Target, peptidyl-prolyl cis-trans isomerase C: MSQISAQHILVDHEYEITDLLKKIEEGKTFEELARDYSNCPSGKDGGSLGSFGKGMMVKPFEQAAFALKVGEVSGAVRTQFGYHLIKRTA

Starting antibody Fv, numbered sequentially along each chain: VH: EVQLVQSGAEVKKPGSSVKVSCKASGGTINSYISSWVRQAPGQGLEWMGGINKLFLSTNYAQKFQGRVTITADESTSTAYMELSSLRSEDTAVYYCARLDTGLRGVIIWGQGTLVTVSS VL: NFMLTQPHSVSESPGKTVTISCTRSSGSIGSDYIYWYQQRPGSAPTTVIYRDNKRPSGVPDRFSGSIDSSSNSASLTISGLKTEDEADYYCQSDDRSTYTWVFGGGTKLTVL

Backbone model:
Amino acid sequence: MSQISAQHILVDHEYEITDLLKKIEEGKTFEELARDYSNCPSGKDGGSLGSFGKGMMVKPFEQAAFALKVGEVSGAVRTQFGYHLIKRTA
Amino acid sequence: EVQLVQSGAEVKKPGSSVKVSCKASGGTINSYISSWVRQAPGQGLEWMGGINKLFLSTNYAQKFQGRVTITADESTSTAYMELSSLRSEDTAVYYCARLDTGLRGVIIWGQGTLVTVSS
Amino acid sequence: NFMLTQPHSVSESPGKTVTISCTRSSGSIGSDYIYWYQQRPGSAPTTVIYRDNKRPSGVPDRFSGSIDSSSNSASLTISGLKTEDEADYYCQSDDRSTYTWVFGGGTKLTVL
């Protein structure tokens, strides 16, 4: 097991992650929220980052993403770039 | 408010190398993408390569593969582009550009660095 | 692995509206964000449109960006043309499959 696939949403503040999780509970899709709220260009494609293995991403992101089960959405993940919401897709 | 400040103009001989720096100044810029773009006299913008700090990757345009090295020093908020085996057609203004995530992905440009390659 | 094609030049009178096209050669224009840059002679480029249709702070609302899936193109529209709008304009997108940037060839706008 050397690679996973994930989507993410990058925002400036931790409270924005809480708001996104609430919107997901209310029925918004991860992809809609990535297009509407993500500060990362991947937001155009629903937050898709494709596949990656260990050593390919900044460590806090890697640790959180690899801990997810397929289909699972993370809590707030802090990196030097802001806060991420991560969904593992494969 | 936040600016990208590049090193000064350089005159180089064919076959030598040049290293251009690009530093964020006047505040912080949250950027995981840093790119280098050049413009020969009277010509358009040409992407050379860039760093993606989220993916811990560096990617180069095929034209420059093997001659260009792009690096970053996070402690000084400075990116570098080194171009080796210079030829006269490498005479151009070299720009750095960074995606500012704090501005929802606006691209911020440096002022440019003229590199002249002549014998 | 795609190209972005722009007209070489466009011209229009002050007060009028001009549209500059940016056509993608393969894959969908909607797959990746389009950025537009203005470059006056002797100056660095500056961003006038980011993420398809958004204006940075300080860019007048007479600058707008749009995407047309049917022609596989993006457009920069400048209404109420002013002589200060005379510049070169470049579109750019990233190729997220290779993590590279692709620039259009640039368009010289003349305001007569």
């Amino acid at each position: 097991m050397s690679q996973i696939s994930a989507q993410h949403i990058l925002v400036d503040h931790e409270y924005e992650i809480t708001d996104l999780l609430k919107k997901i509970e209310e029925g918004k899709t991860f992809e809609e929220l990535a297009r509407d709220y993500s500060n990362c260009p991947s937001g155009k494609d629903g937050g898709s980052l494709g596949s990656f293995g260990k050593g390919m991403m900044v460590k806090p992101f890697e640790q959180a993403a690899f801990a997810l089960k397929v289909g699972e959405v993370s809590g707030a993940v802090r990196t030097q770039f802001g806060y991420h919401l991560i969904k593992r897709t494969a | 408010e936040v600016q990208l400040v590049q090193s000064g103009a350089e005159v180089k001989k064919p076959g030598s190398s040049v290293k251009v720096s690009c530093k964020a100044s006047g505040g912080t810029i949250n950027s995981y993408i840093s790119s280098w773009v050049r413009q020969a006299p009277g010509q358009g913008l040409e992407w050379m390569g860039g760093i993606n700090k989220l993916f811990l990757s560096t990617n180069y345009a095929q034209k420059f593969q093997g001659r260009v090295t792009i690096t970053a020093d996070e402690s000084t908020s400075t990116a570098y582009m080194e171009l080796s085996s210079l030829r006269s057609e490498d005479t151009a203004v070299y720009y750095c550009a960074r995606l500012d995530t704090g501005l929802r992905g606006v691209i911020i440009w440096g002022q440019g660095t003229l590199v002249t390659v002549s014998s | 692995n795609f190209m972005l094609t722009q007209p070489h030049s466009v011209s229009e009178s002050p007060g009028k509206t001009v549209t500059i096209s940016c056509t993608r050669s393969s894959g969908s224009i909607g797959s990746d964000y389009i950025y537009w840059y203005q470059q006056r002679p002797g100056s660095a480029p500056t961003t006038v449109i980011y993420r398809d249709n958004k204006r940075p702070s300080g860019v007048p609302d007479r600058f707008s960006g749009s995407i047309d899936s049917s022609s596989n193109s993006a457009s920069l529209t400048i209404s109420g043309l002013k002589t200060e709008d005379e510049a070169d304009y470049y579109c750019q997108s990233d190729d997220r499959s290779t993590y590279t940037w692709v620039f259009g060839g640039g368009t010289k706008l003349t305001v007569l």

All structures and changes in binding described here were predicted by a computational model, not measured.

## Mutant 1

Heavy S31W with light Y33I was predicted to bind more weakly than the starting design, which remained the template. Light Ile33, in CDR-L1, still lay against target Pro41 and Lys44, while heavy Trp31, in CDR-H1, only grazed target Phe81, as serine had. Hydrogen bonds were lost between heavy Glu74 and target Gln80 and between light Gly30 and target Lys44, so the new shapes may have shifted the fit.

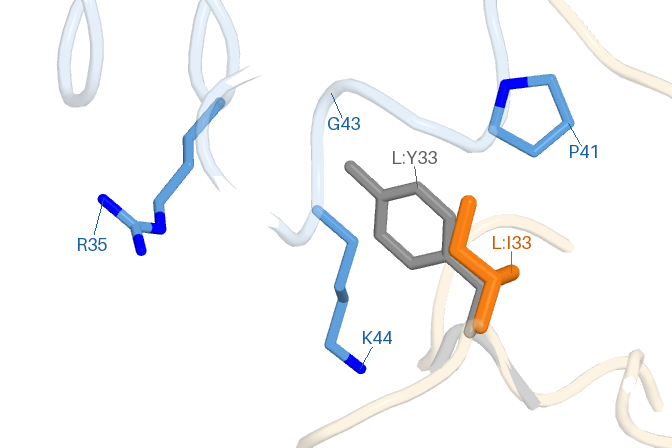
Light Y33I is shown with the old side chain in gray, the new one in orange, and target Arg35, Pro41, Gly43 and Lys44 in blue. Here and below, any dashes link polar atoms that lie close in one sampled model; a bond that most other predictions lack is treated as absent in the text.

## Mutant 2

Pairing heavy K53M with heavy T101Y lowered predicted affinity. In CDR-H2, heavy Met53 rested on target Phe81 as lysine had. In CDR-H3, heavy Tyr101 kept threonine's contacts with target Leu10 and Asn39, reached Phe81 and Gly82, and hydrogen-bonded to the Phe81 backbone. These added contacts did not explain the decline.

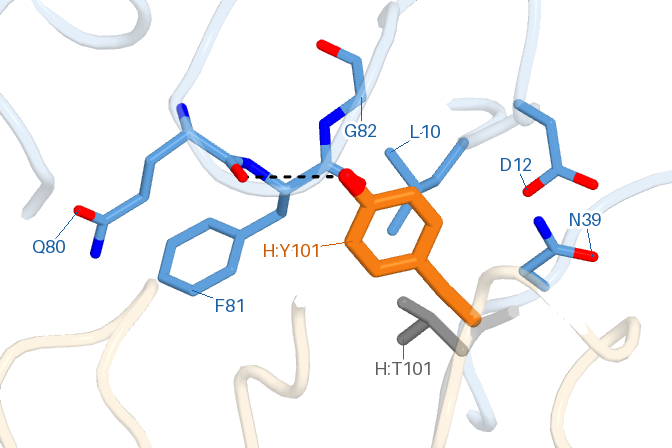
Heavy T101Y is shown with target Leu10, Asn39, Phe81 and Gly82.

## Mutant 3

Heavy Y32V and light Y33F together scored about level with the template and were not kept. The smaller heavy Val32 gave up target Leu10 but held Cys40 and Phe81, and neighboring heavy Ile33 met target Pro41. Light Phe33 still covered target Pro41 and Lys44, suggesting that the tyrosine hydroxyl was dispensable there.

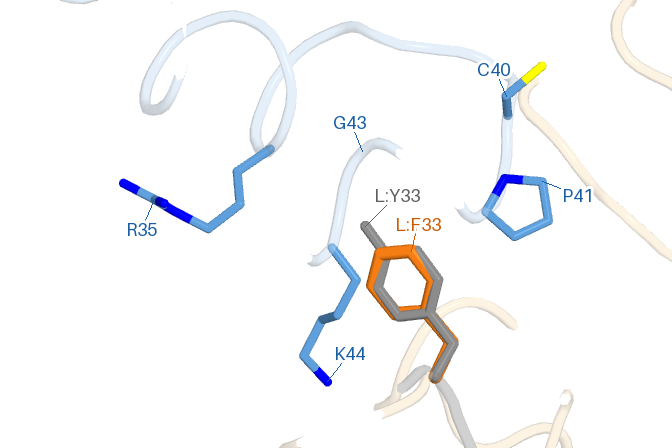
Light Y33F is shown with target Cys40, Pro41 and Lys44.

## Mutant 4

With heavy N30R and Y32F, both in CDR-H1, the antibody was predicted to bind more tightly, and it became the template. Heavy Asn30 had only brushed target Gln80. The long, positive arginine formed a salt bridge with target Asp12, hydrogen-bonded to its backbone and lay against target Phe81. Heavy Phe32 kept tyrosine's contacts with target Leu10, Cys40 and Phe81.

The gain came even though heavy Leu54 lost target His84 and heavy Glu74 lost its bond to target Gln80. The new charge pair was a plausible cause, but neither swap was tested alone.

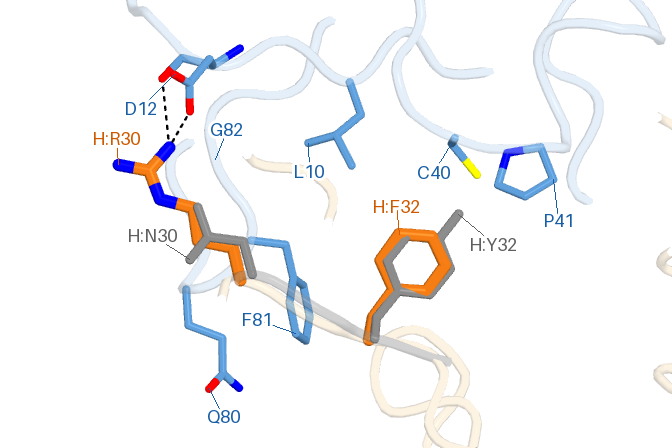
Heavy N30R and Y32F are shown with target Leu10, Asp12, Cys40 and Phe81.

## Mutant 5

Light I29W plus light D52Y ranked far lower than the new template. Light Asp52, in CDR-L2, had formed a salt bridge with target Lys44, which light Ile29 also grazed. Neither aromatic replacement made steady contact with the target. Light Gly30 and Asp32 lost their backbone hydrogen bonds to that lysine, and light Arg51 moved its bond from the backbone of target Ser38 to that of Arg35. Light Asp94 picked up a salt bridge to target Lys44, but this apparently could not replace the original arrangement.

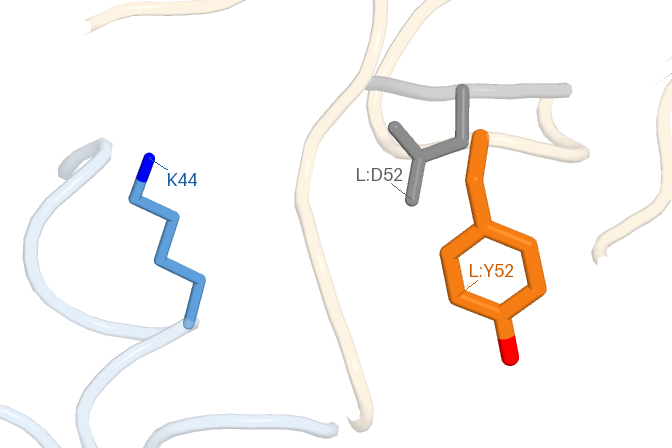
Light D52Y is shown with target Lys44.

## Mutant 6

The CDR-H2 swaps heavy L54P and L56I gave much lower predicted affinity. Heavy Pro54 kept target Met57, Phe61 and the backbone bond with Val58, but traded Phe81 for Leu49. Heavy Ile56 retained leucine's contacts, adding target Gly55 and a backbone bond with Met56. The contacts alone did not account for so large a drop. Proline and beta-branched isoleucine both restrict the backbone, and may have strained a loop that paired directly with the target's main chain.

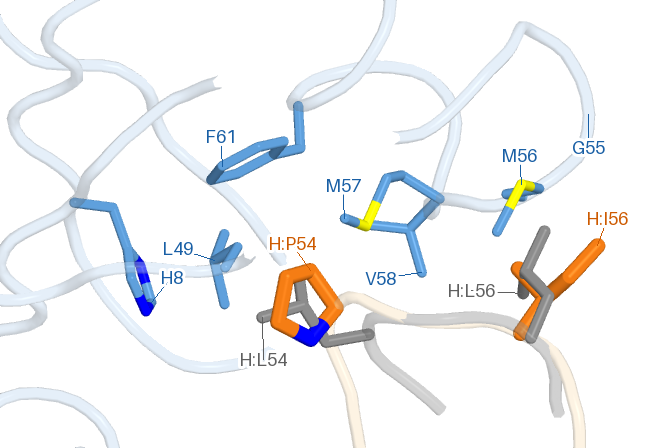
Heavy L54P and L56I are shown with target Leu49, Met56, Met57, Val58 and Phe61.

## Mutant 7

Heavy F32I with heavy K53L left predicted affinity essentially unchanged, so the template stayed. Heavy Ile32 held target Cys40 and Phe81 and lost Leu10, just as valine had. Heavy Leu53 took over lysine's contact with target Phe81. Aliphatic side chains seemed adequate against this nonpolar patch.

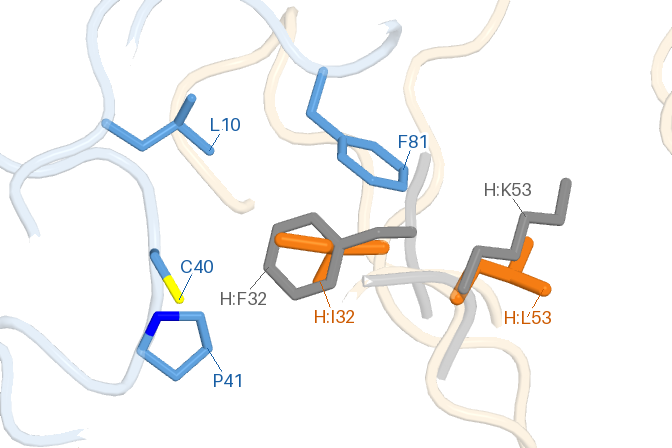
Heavy F32I and K53L are shown with target Leu10, Cys40, Pro41 and Phe81.

## Mutant 8

The mutant carrying heavy S31F and light Y35M scored below the template. Like the earlier tryptophan, heavy Phe31 only skimmed target Phe81, so its ring added no evident packing. Light Met35 lost tyrosine's faint contact with target Pro41. Elsewhere, heavy Phe32 lost target Leu10 and light Asp32 lost its backbone bond to target Lys44, so the cost may have been indirect.

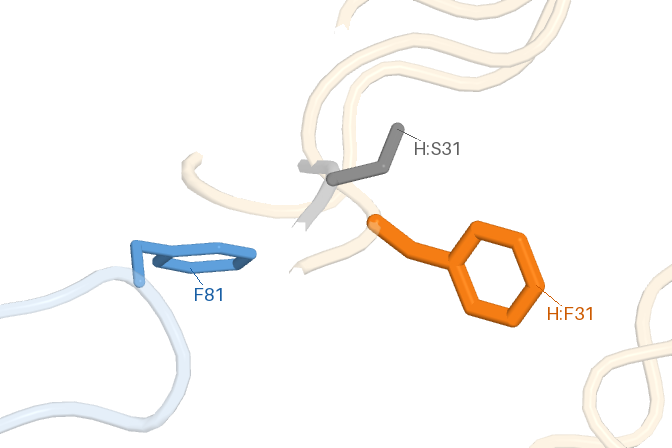
Heavy S31F is shown with target Phe81.

## Mutant 9

Heavy L54I combined with heavy R104T was far less likely to bind, by the model. In the template, heavy Leu54 sat against target Met57, Phe61 and Phe81, while heavy Arg104, in CDR-H3, made a salt bridge with target Glu16 and a hydrogen bond to Asn39. The mutant could not be placed reliably on the target, leaving its contacts unknown. Altered hydrophobic fit, the missing charge or both could have been responsible.

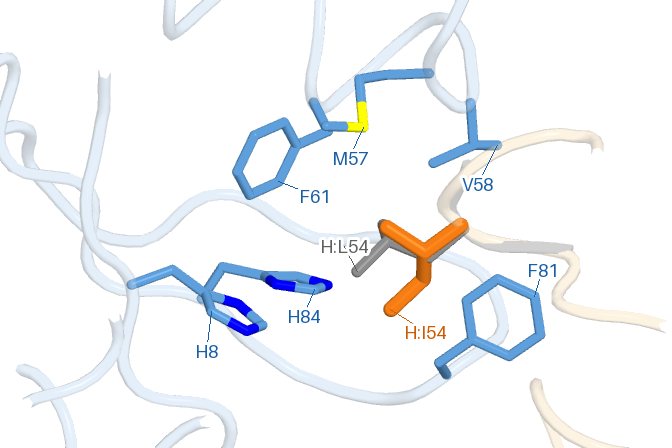
Heavy L54I is shown with target Met57, Val58, Phe61 and Phe81.

## Mutant 10

Heavy R30H and L99W led to weaker predicted binding. In CDR-H3, heavy Trp99 kept leucine's contact with target Pro41 and added Cys40 and a hydrogen bond to the Asn39 backbone. Heavy His30, shorter than arginine and mostly uncharged, lost target Asp12 and Phe81 and merely brushed Gln80. Light Asp32 also lost its bond to target Lys44. These losses may have outweighed anything the tryptophan offered.

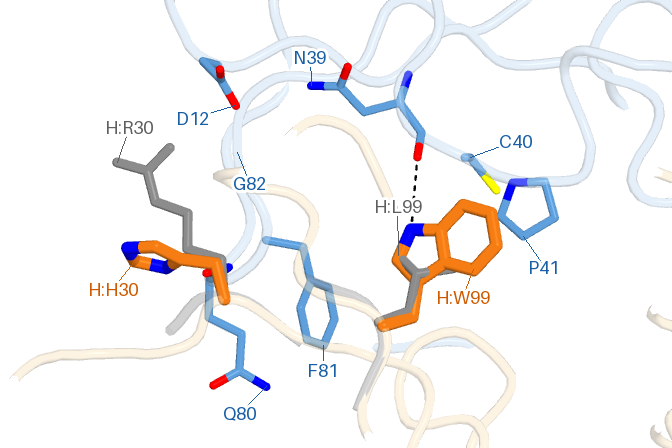
Heavy R30H and L99W are shown with target Asp12, Asn39, Cys40, Pro41 and Phe81.

## Mutant 11

Heavy R30S with heavy L54I ranked lower than the template. Heavy Ser30 no longer reached target Asp12 and scarcely met Phe81. Heavy Ile54 kept target Phe81 and the backbone bond with Val58, but lost Met57 and Phe61. Isoleucine branches closer to the backbone than leucine and may have filled this hydrophobic site less well, though its effect could not be separated from the lost salt bridge.

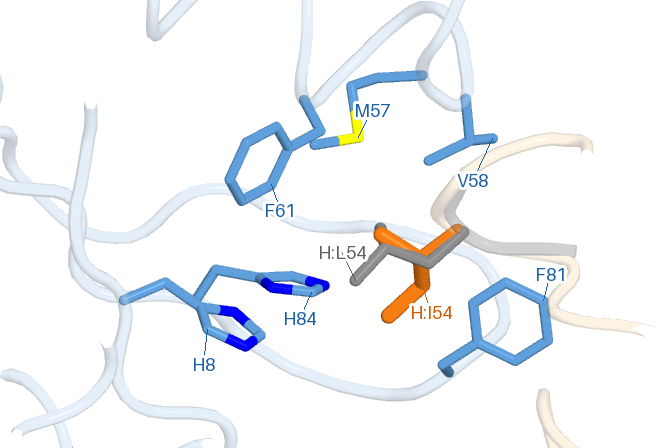
Heavy L54I is shown with target His8, Met57, Val58, Phe61, Phe81 and His84.

## Mutant 12

Heavy S31E and L99Y raised predicted affinity, and both swaps entered the template. Heavy Tyr99 stayed against target Pro41 and hydrogen-bonded to the Asn39 backbone, which a leucine side chain cannot do. Heavy Glu31 remained at the fringe of target Phe81, and heavy Phe32 lost target Leu10. The new bond may have helped, but tryptophan had also made it in a lower-ranked mutant lacking heavy Arg30, and a contribution from the glutamate could not be excluded.

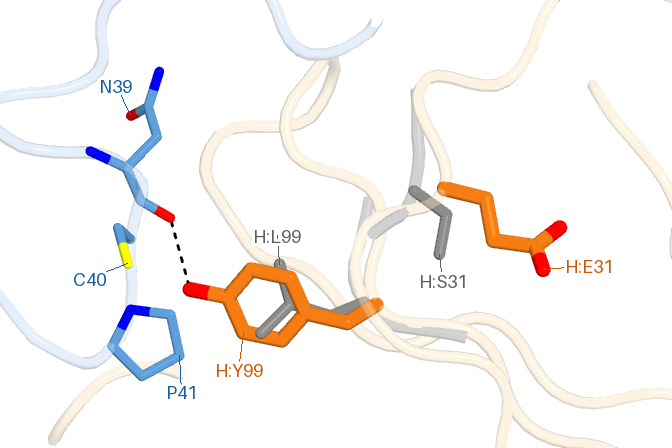
Heavy S31E and L99Y are shown with target Asn39, Cys40 and Pro41.

## Mutant 13

Light Y33E with light D52Q was predicted to bind much more weakly. Light Glu33 kept target Pro41 but lost the ring's contact with Lys44, and neutral light Gln52 only grazed that lysine where aspartate had formed a salt bridge. The new glutamate supplied no replacement bridge. As in mutant 5, the exact placement of the negative charge appeared to matter.

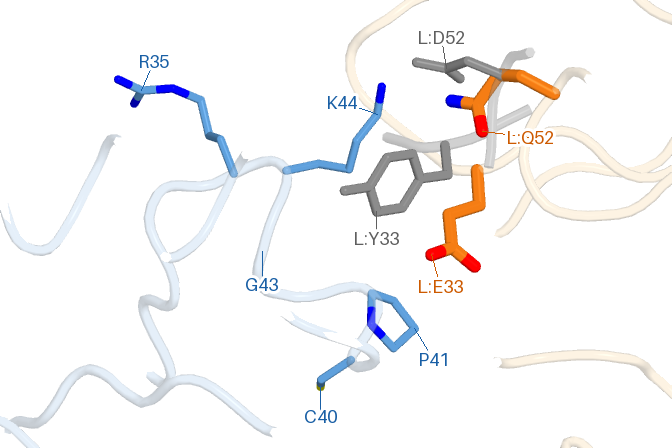
Light Y33E and D52Q are shown with target Pro41, Gly43 and Lys44.

## Mutant 14

Heavy R30E and Y99S made binding far less likely, by the model, and no dependable complex was predicted. Judging from the template, heavy Glu30 would have put a negative charge near target Asp12 in place of the salt bridge. Heavy Ser99 was probably too short to reproduce tyrosine's contacts with target Asn39 and Pro41.

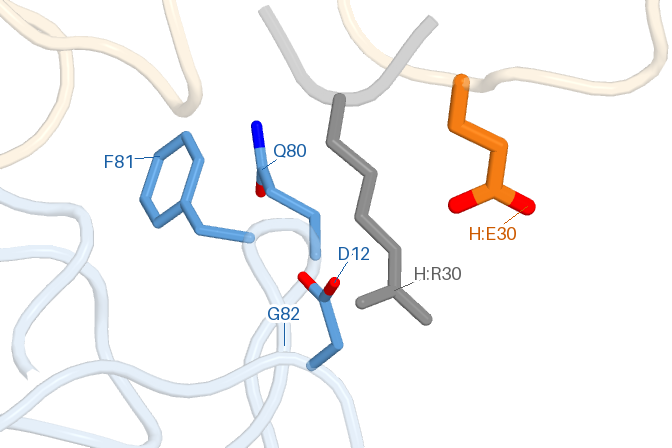
Heavy R30E, overlaid on the template's pose, is shown with target Asp12, Gln80, Phe81 and Gly82.

## Mutant 15

Light D94G and Y99F, both in CDR-L3, scored above the template and were carried forward. Light Asp94 had only brushed target Pro41, and glycine made no steady contact. Neither tyrosine nor phenylalanine at light 99 engaged the target. Direct contacts did not explain the gain, which might have reflected a change in loop shape or charge.

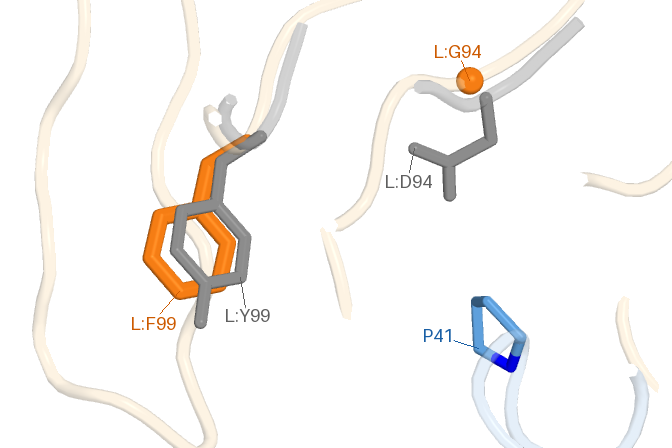
Light D94G and Y99F are shown with target Pro41.

## Mutant 16

After heavy F55I and light G30R, predicted affinity was much lower. Heavy Phe55, in CDR-H2, had spanned target Leu49 and Met57, whereas isoleucine reached only Met57. Light Arg30 kept the backbone bond to target Lys44, and light Arg96 lost contact with target Pro41. Reduced hydrophobic cover could have contributed, as could replacing a flexible glycine with a positive side chain near the lysine.

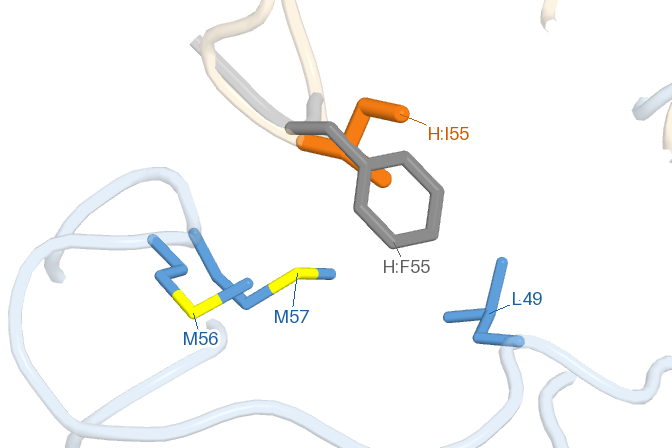
Heavy F55I is shown with target Leu49, Met56 and Met57.

## Mutant 17

Heavy F32G with heavy G105A scored far below the template. Heavy Phe32 had nestled against target Cys40, Pro41 and Phe81, and glycine left only a faint contact with Phe81. Heavy Ala105, in CDR-H3, skimmed target Asn39 as glycine had. Heavy Leu54 also lost target Leu49 and Phe61, and heavy Arg104 lost target Asn39. Since valine and isoleucine had been tolerated at heavy 32, removing the side chain may have left a gap that loosened the wider interface, although the alanine could also have disturbed its loop.

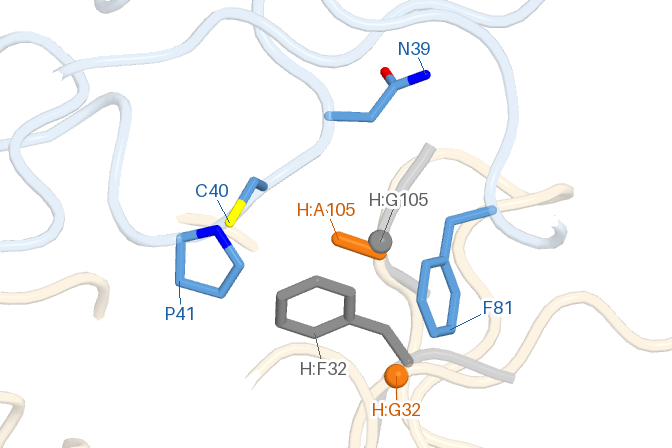
Heavy F32G and G105A are shown with target Asn39, Cys40, Pro41 and Phe81.

## The resulting design

Mutant 15 was the best overall and ranked far higher than the start, with a confidently predicted interface. It carried heavy N30R, S31E, Y32F and L99Y, and light D94G and Y99F.

Final sequence: VH: EVQLVQSGAEVKKPGSSVKVSCKASGGTIREFISSWVRQAPGQGLEWMGGINKLFLSTNYAQKFQGRVTITADESTSTAYMELSSLRSEDTAVYYCARYDTGLRGVIIWGQGTLVTVSS VL: NFMLTQPHSVSESPGKTVTISCTRSSGSIGSDYIYWYQQRPGSAPTTVIYRDNKRPSGVPDRFSGSIDSSSNSASLTISGLKTEDEADYYCQSGDRSTFTWVFGGGTKLTVL

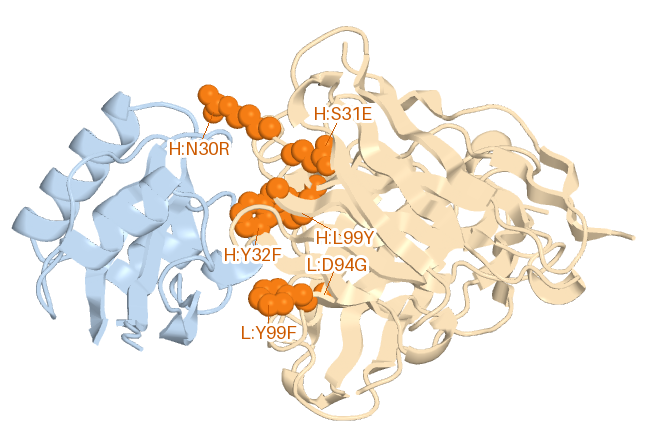
The whole final complex is shown with the target in pale blue, the binder in pale orange and the side chains changed from the start as orange spheres.

## What the predictions favored

Swaps always came in pairs, so preferences at single positions are inferences. On the heavy chain, the predictions favored Leu54, Phe55 and Leu56 against the hydrophobic surface of target Leu49, Met56, Met57, Val58 and Phe61, with a backbone bond to Val58. Heavy 32 suited a nonpolar side chain against target Cys40 and Phe81, though not necessarily a ring. The favored polar contacts came from heavy Arg30, paired with target Asp12, and heavy Tyr99, bonded to the target Asn39 backbone while covering Pro41. Heavy Thr101 and Arg104 were retained beside target Leu10 and Asn39, respectively.

On the light chain, the predictions favored surrounding target Lys44 with an aspartate at light 52, an aromatic ring at light 33 and backbone bonds from light Gly30 and Asp32. Light Gly94 and Phe99 were favored together despite making no steady target contact.

The model disfavored mutants that replaced heavy Arg30 or light Asp52, put proline or isoleucine into heavy 54 to 56, shrank heavy 32 to glycine or heavy 99 to serine, or added aromatic bulk at heavy 31 or 101. Extra contacts alone did not reliably raise predicted affinity.